Mutating a nanobody against a peptidase inhibitor of family I36

The nanobody covers a patch where the target's strands meet its loops and its C-terminal tail. The surface is rich in aromatic rings and leucines, with a few charged side chains among them. The target belongs to peptidase inhibitor family I36, and the sequence shown may be one domain of the protein. All structures and effects on binding described here are inferred by computation, and none has been observed experimentally.

Target: MRTRNTLAALFGATALVLGLGTTTAPGASAASGCWYSGSHWWCNNRVGAPVYGYKDLARLYPDSSRIVGYMYSNPSWFDFRYDGGLPEEYVGGPHPYRWEWTEADNGQWGWMKDTAISSETNTLPACW

Starting nanobody: QVKLQESGGGLVQPGGSLRLSCASSVPLSRFNIMGWYRQAPGKQRELVAGIASGRPFFYADSVKGRFTISRDDAKNTVFLQMNSLTTEDTAVYYCNAVVWTYGDSDDYWGQGTQVTVSS

In silico complex, binder last:
Amino acid sequence: MRTRNTLAALFGATALVLGLGTTTAPGASAASGCWYSGSHWWCNNRVGAPVYGYKDLARLYPDSSRIVGYMYSNPSWFDFRYDGGLPEEYVGGPHPYRWEWTEADNGQWGWMKDTAISSETNTLPACW
Amino acid sequence: QVKLQESGGGLVQPGGSLRLSCASSVPLSRFNIMGWYRQAPGKQRELVAGIASGRPFFYADSVKGRFTISRDDAKNTVFLQMNSLTTEDTAVYYCNAVVWTYGDSDDYWGQGTQVTVSS
């Protein structure tokens, strides 16, 4: 089991506006990547994050118009990341088109938006 | 030149079991989605079971608890274990695999294997 690495780099202010270096630098800059344990990849996620559906069973591309369930646990496990391409839907954040495949609490499989995951998701397996 | 080859179909009595195999000419890690579809006479083809990145994500309601999809990466093979078969399971079963590519996606199909459940 990998422990979460909180690499609170002592960066100066990364904020644009005002003294942001004084507010959250250790926590914000220290986010650990997702980690592998017990045959699963784990990430920290927002409690209550929606899990979205997919456009059809044949392709599974994310469908932000449908919520199929919610994730109330944190951390939770995620099987892989989808970085967009065809089709892609804008999500935001540091990985603007990224979604993570997971099983919601109700047993439905689908996609969580990358912006609901506070761990660095580059460590998750990529679809391609 | 991806090729999928099904095997394991045949005639079986109600209540019996069959295990279908789908051998791939390439490593299974190349596929994002794999699944078993079936088509009975006079019906549309339906997804029976789906697996994504090694984990099952879908079973049709009519097969839940009776069928299990799995894969063996060392053998480049996907399986469908079918238990407690009924005549309603009679169909041609097809293996399918999907590769996502930038701007598109490709899918591959086997030729199908007949499953006939009758006494």

Numbering runs sequentially along each chain and follows no antibody scheme. At the start, the binder's CDR2 lies across the target's strands, while its CDR1 and CDR3 reach the loop around target Arg59 and the tail at Cys127. Every mutation is in the binder, and each round is compared with the parent, the best design so far.

Round 1 combines Ser53→Thr, Arg55→Ser and Tyr102→Asn, and scores below the parent. In the parent, Ser53 rests on target Phe80 and Tyr102 on target Gly85. Arg55 forms a salt bridge with target Asp79, hydrogen-bonds to His40 and lies against Trp77 and Trp109. Serine has neither that reach nor that charge, a plausible cause, but the variant has no reliable pose and the mutations cannot be separated.

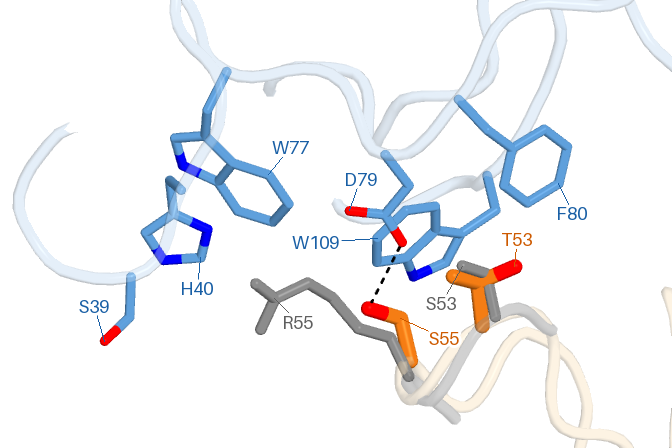
Arg55→Ser and Ser53→Thr near target His40, Trp77, Asp79, Phe80 and Trp109, with old side chains gray, new ones orange and target residues blue. In every panel, a dashed line is a polar contact in that particular model; the text goes by what most predictions agree on, which may be fewer bonds.

With Phe58→Leu and Val98→Ala in round 2, predicted affinity falls sharply. The parent's Phe58 packs against target Leu57, while its Val98 only grazes target Ala58 and Arg59. Both replacements remove hydrophobic bulk, which may loosen the hold on this loop, though the model cannot place the variant with confidence.

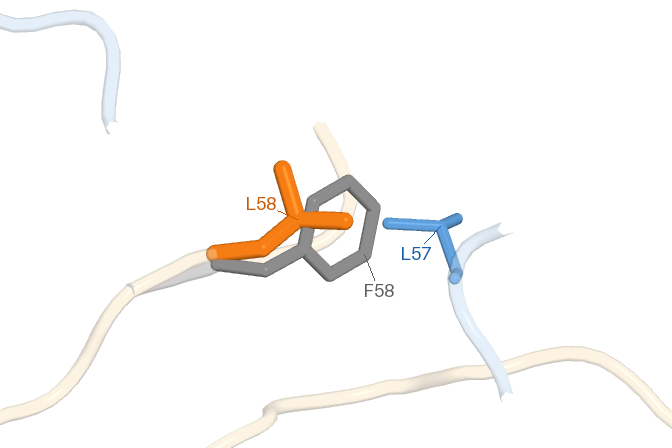
Phe58→Leu beside target Leu57, with the variant laid onto the parent's pose.

Round 3 makes Phe57→Tyr, Phe58→Ala and Ser105→Glu, and the variant is much less likely to bind, by the model. Binder Phe57 had covered target Leu60, Trp101 and Trp109, and Ser105 had hydrogen-bonded to target Arg59. Again no dependable pose emerges. This round and the previous one both remove the ring at 58, which suggests that it matters without isolating it.

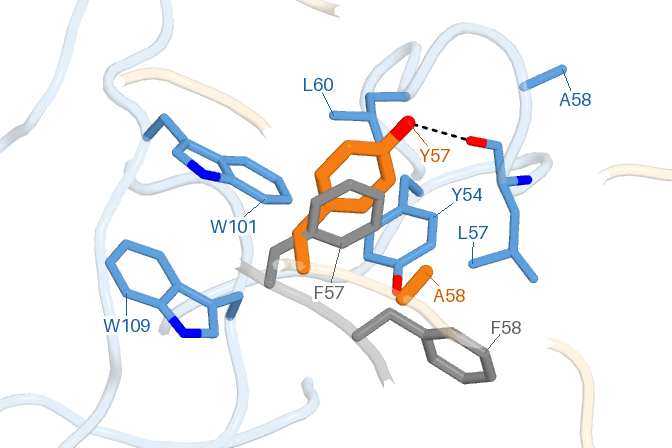
Phe57→Tyr and Phe58→Ala near target Leu57, Leu60, Trp101 and Trp109.

Pro56→Val and Gly103→Trp, in round 4, leave predicted affinity about the same. Binder position 56 skims target Trp109 before and after. Gly103 brushes target Gly85 and Leu86, and even a tryptophan there only brushes Leu86. Both sites seem too peripheral for these changes to count, and the starting design remains the parent.

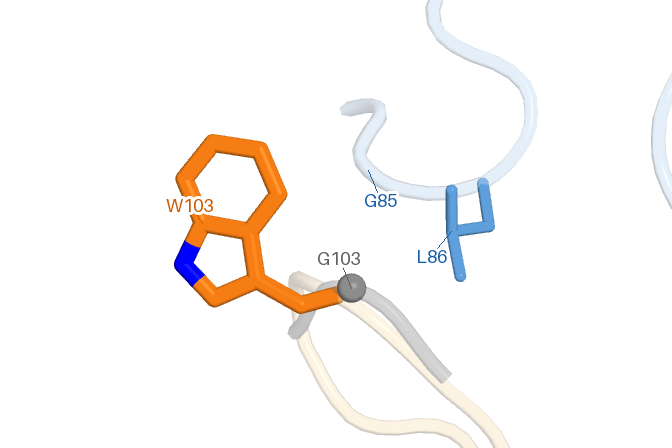
Gly103→Trp near target Gly85 and Leu86.

Round 5 brings Ala52→Val, Gly54→Arg and Asp104→Gly, and scores far above the parent. Binder Ala52 packed only against target Phe80, whereas valine also reaches Leu60 and Trp101, apparently filling a hydrophobic hollow. Asp104 hardly met the target, but Gly104 hydrogen-bonds through its backbone to target Tyr61, perhaps helped by glycine's flexibility. Arg54 finds no steady partner here. Meanwhile binder Arg55 loses its bond to target His40, and Phe57 leaves target Trp101 and Trp109. The gain belongs to the mutations as a set, and all three are carried forward.

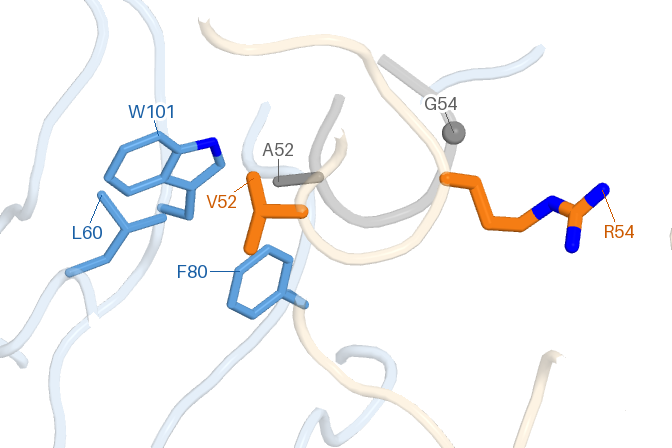
Ala52→Val and Gly54→Arg, with target Leu60, Phe80 and Trp101.

In round 6, Phe57→Tyr is made alone, and predicted affinity rises. The tyrosine keeps the ring's contact with target Leu60, adds packing against target Leu57 and hydrogen-bonds to that residue's backbone. A hydroxyl seems well suited to this spot, where greasy side chains border an available backbone group. The mutation is kept. Its presence in round 3 shows how a useful change can be hidden by its companions or by a different parent.

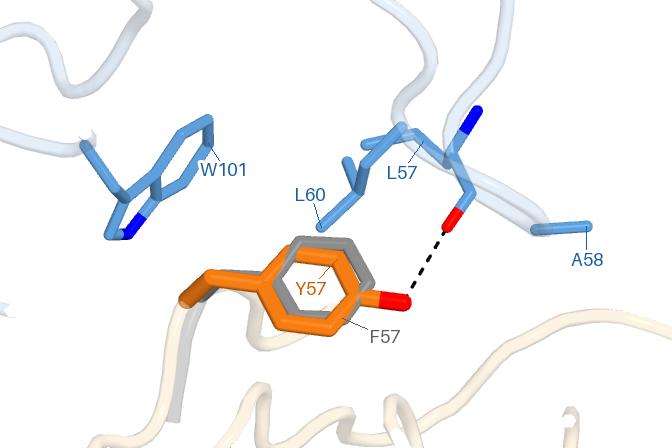
Phe57→Tyr among target Leu57, Ala58, Leu60 and Trp101.

Round 7 tests Arg55→Ile, and predicted affinity is lower. Isoleucine still packs against target Asp79 and Trp109, but the salt bridge is gone. Packing alone apparently cannot replace a positive charge beside that carboxylate.

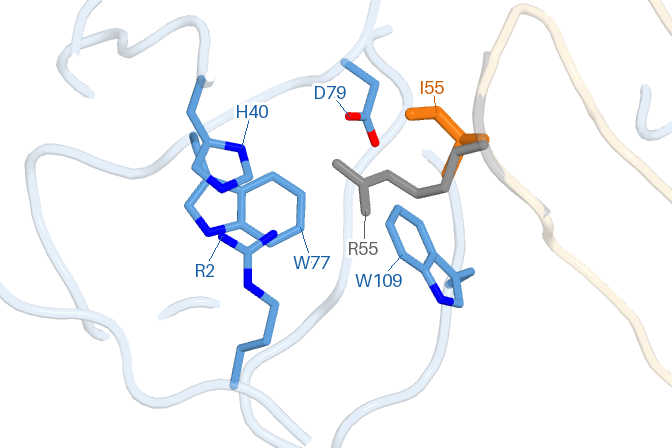
Arg55→Ile near target His40, Trp77, Asp79 and Trp109.

The Asn32→Ile and Ser53→Met variant of round 8 scores below the parent. By now the parent's Ser53 touches target Phe80 and Cys127 and hydrogen-bonds to the backbone of Trp128. Methionine keeps only Phe80, and binder Arg54 loses the contact it has acquired with target Trp128. Ile32 retains target Cys127 and adds Phe80, while binder Trp100 and Asp107 also gain packing. These additions seem not to repay the lost polar hold on the tail.

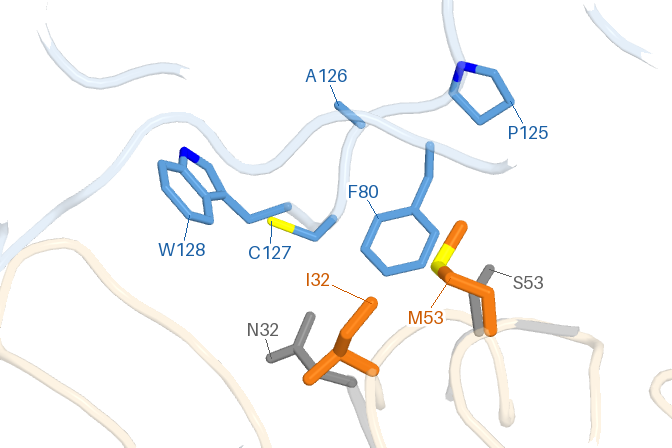
Ser53→Met and Asn32→Ile near target Phe80, Cys127 and Trp128.

Round 9 pairs Ser53→Ile with Trp100→Arg, and predicted affinity drops steeply. The parent's Trp100 sits among target Tyr61, Phe80, Tyr82, Trp111 and Cys127 and hydrogen-bonds to the backbone of Arg59. Arginine would put a charge into this aromatic pocket, and isoleucine lacks the hydroxyl of Ser53. Either could be costly, and there is no trustworthy pose to help decide.

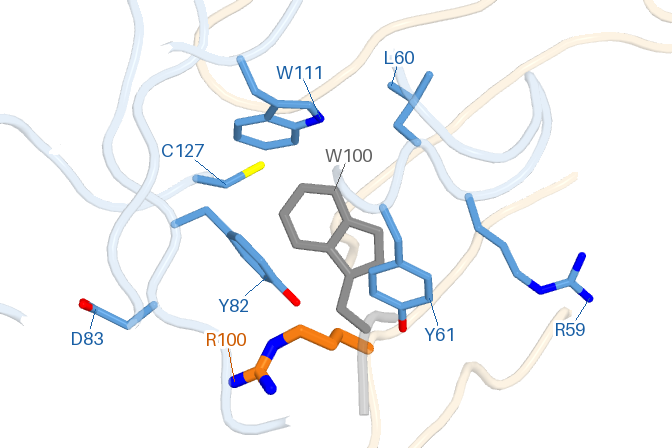
Trp100→Arg near target Arg59, Tyr61, Tyr82 and Trp111, with the variant laid onto the parent's pose.

After Ile33→Ser and Thr101→Ile in round 10, the design is far less likely to bind, by the model. Binder Ile33 packed against target Arg59 and Leu60, whereas serine only skims Ala58 and Leu60. The pose shifts. Ile101, replacing a threonine that hardly touched target Tyr61, makes a backbone hydrogen bond to it, and binder Tyr57 and Trp100 gain packing. However, binder Ser53 and Arg54 let go of the target's tail. Ile33 may be a support that keeps the nanobody seated.

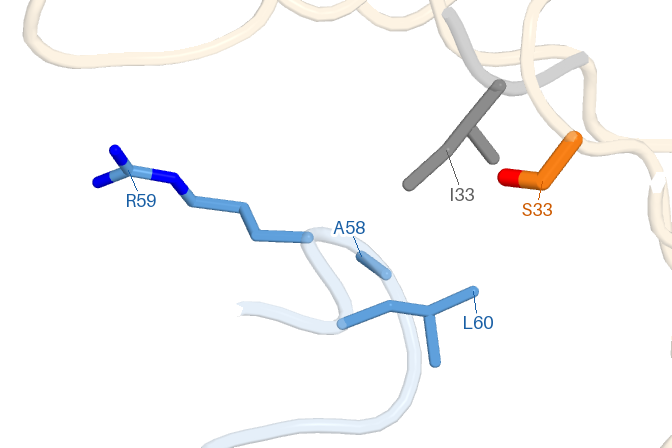
Ile33→Ser beside target Ala58, Arg59 and Leu60.

Round 11 introduces Val98→Ile and Ser105→Asp, and predicted affinity is higher. The longer Ile98 packs against target Arg59, which valine only grazed. Asp105 turns the serine's hydrogen bond to that arginine into a salt bridge, and also packs against and hydrogen-bonds to target Tyr61. Arginine offers both a greasy stem and a charged tip, so either mutation could contribute. Both pass into the new parent.

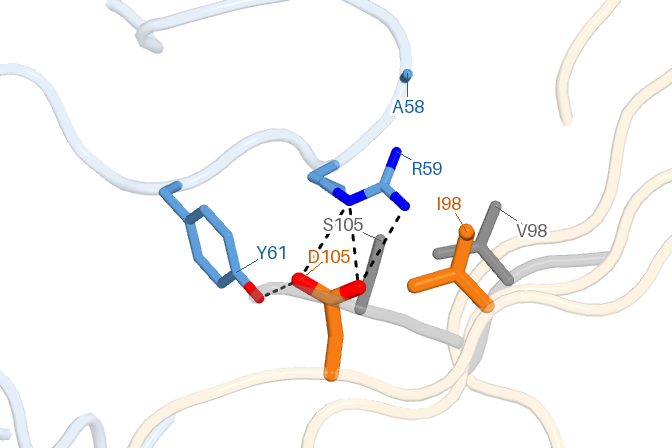
Ser105→Asp and Val98→Ile near target Ala58, Arg59 and Tyr61.

Ser53→Ala, Arg55→Phe and Asp107→Asn make up round 12, which scores far below the parent. Together they remove the hydroxyl beside the target's tail and the charges that pair binder Arg55 with target Asp79 and binder Asp107 with target Arg59. The variant cannot be placed reliably, and the share of each loss is unknown.

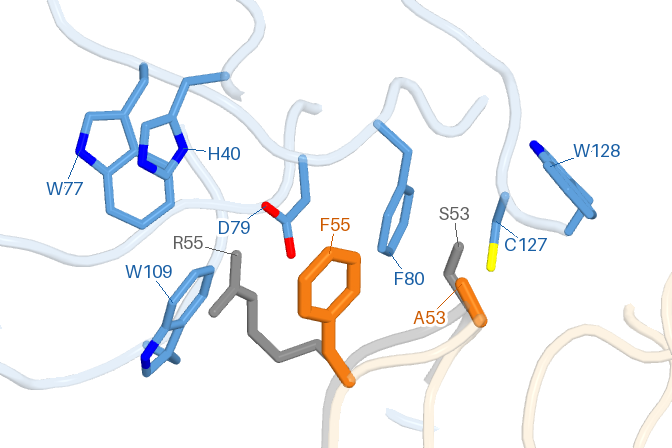
Arg55→Phe and Ser53→Ala near target Asp79, Phe80, Trp109 and Trp128, with the variant laid onto the parent's pose.

With Arg55→Met alone in round 13, predicted affinity is much lower. Methionine keeps target Trp109 but loses Trp77 and Asp79, salt bridge included. Binder Ser29 and Arg54 also come away from target Trp128, and Ser53 from target Cys127. Taken with the isoleucine result, this suggests that the charge pair anchors CDR2 and helps position its neighbors.

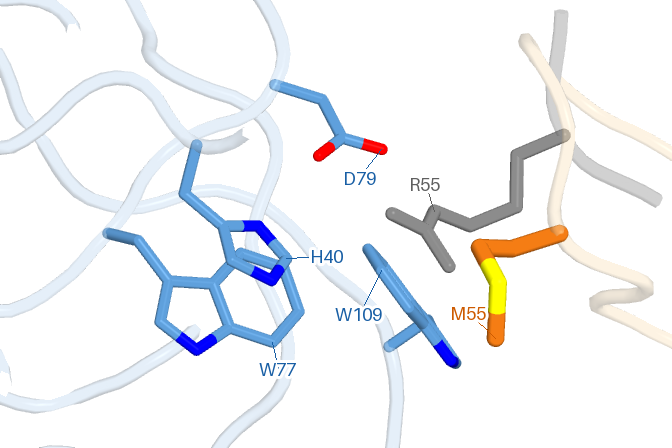
Arg55→Met near target His40, Trp77, Asp79 and Trp109.

Round 14, Ser29→Thr, scores about level with the parent. Either side chain rests against target Trp128, and the extra methyl group finds no new partner. The parent stays as it is.

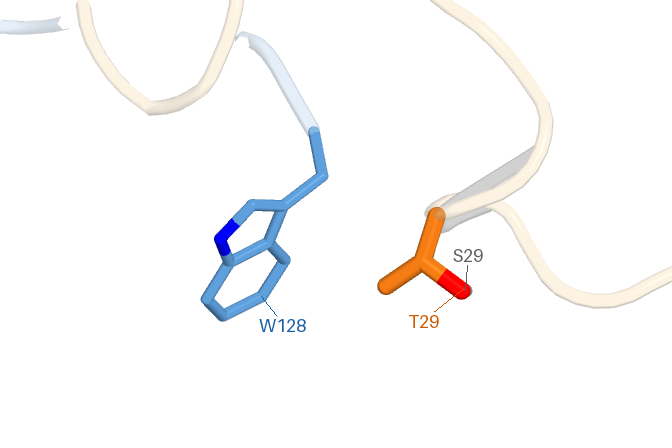
Ser29→Thr beside target Trp128.

Predicted affinity falls a long way in round 15, with Ser53→Tyr and Trp100→Leu. Leucine keeps target Tyr61 and Tyr82, but loses Phe80, Trp111, Cys127 and the bond to the Arg59 backbone. Tyr53 spreads over target Asp79, Phe80, Pro125 and Trp128 without the serine's hydrogen bond, and binder Asn32 leaves target Cys127. An underfilled pocket and a crowded tail are both plausible causes.

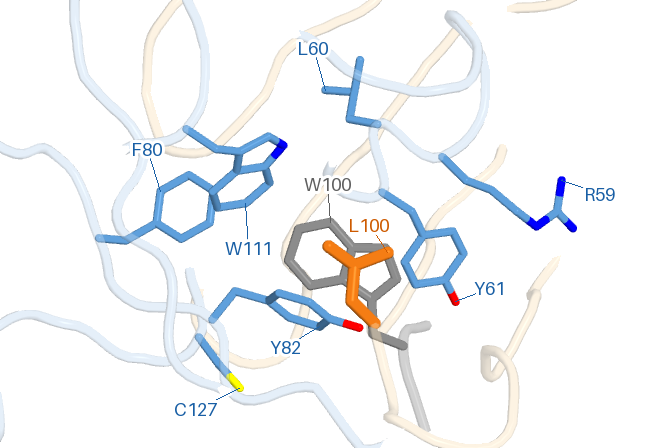
Trp100→Leu among target Arg59, Tyr61, Phe80, Tyr82, Trp111 and Cys127.

Round 16 makes Asn32→Tyr, and the variant scores well below the parent, a large loss. Tyrosine still touches target Cys127 but gives up the asparagine's hydrogen bond to its backbone. Binder Trp100 loses target Phe80 and its bond to the Arg59 backbone, and binder Ser53 loses target Cys127. The larger ring probably disturbs the neighboring pocket.

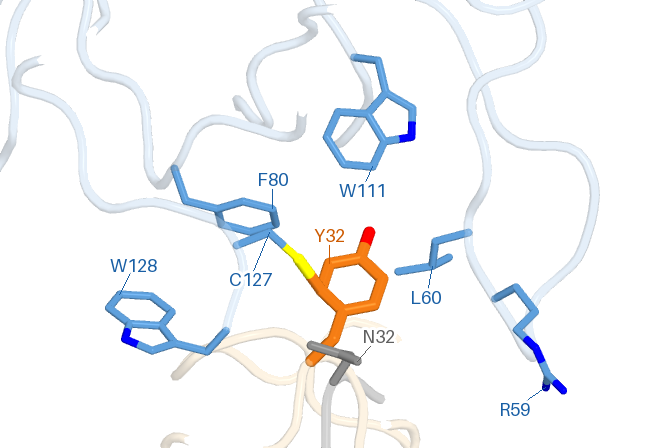
Asn32→Tyr near target Phe80, Trp111, Cys127 and Trp128.

The best design overall comes from round 11 and carries Ala52→Val, Gly54→Arg, Phe57→Tyr, Val98→Ile, Asp104→Gly and Ser105→Asp. Its predicted affinity is far higher than that of the start, and its interface is modelled with confidence.

Final nanobody: QVKLQESGGGLVQPGGSLRLSCASSVPLSRFNIMGWYRQAPGKQRELVAGIVSRRPYFYADSVKGRFTISRDDAKNTVFLQMNSLTTEDTAVYYCNAIVWTYGGDDDYWGQGTQVTVSS

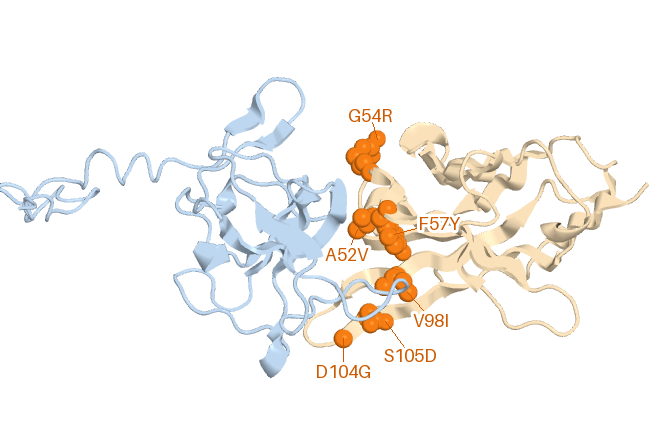
The whole final complex, with the target pale blue, the binder pale orange and side chains that differ from the start as orange spheres.

Against this target, the predictions favor a hydrophobic center held by specific polar contacts. Binder Trp100 fills the aromatic pocket, Val52 fits among target Leu60, Phe80 and Trp101, and Ile33 and Phe58 cover target Leu60 and Leu57, respectively. Binder position 57 prefers tyrosine, which both packs and hydrogen-bonds. Charges should be complementary, with binder Arg55 facing target Asp79, and binder Asp105, Asp107 and the nonpolar Ile98 surrounding target Arg59. Binder Gly104 offers its backbone to target Tyr61, while the small polar Asn32 and Ser53 bond to the backbone of the target's tail.

The clearest changes to avoid, each tested alone, are a hydrophobic replacement for binder Arg55 and a bulky ring at 32. Combined mutations also argue, less directly, against replacing Ser53 or Trp100 and against shrinking Ile33 or Phe58. Binder positions 29, 56 and 103 tolerate the changes tried, with no predicted gain.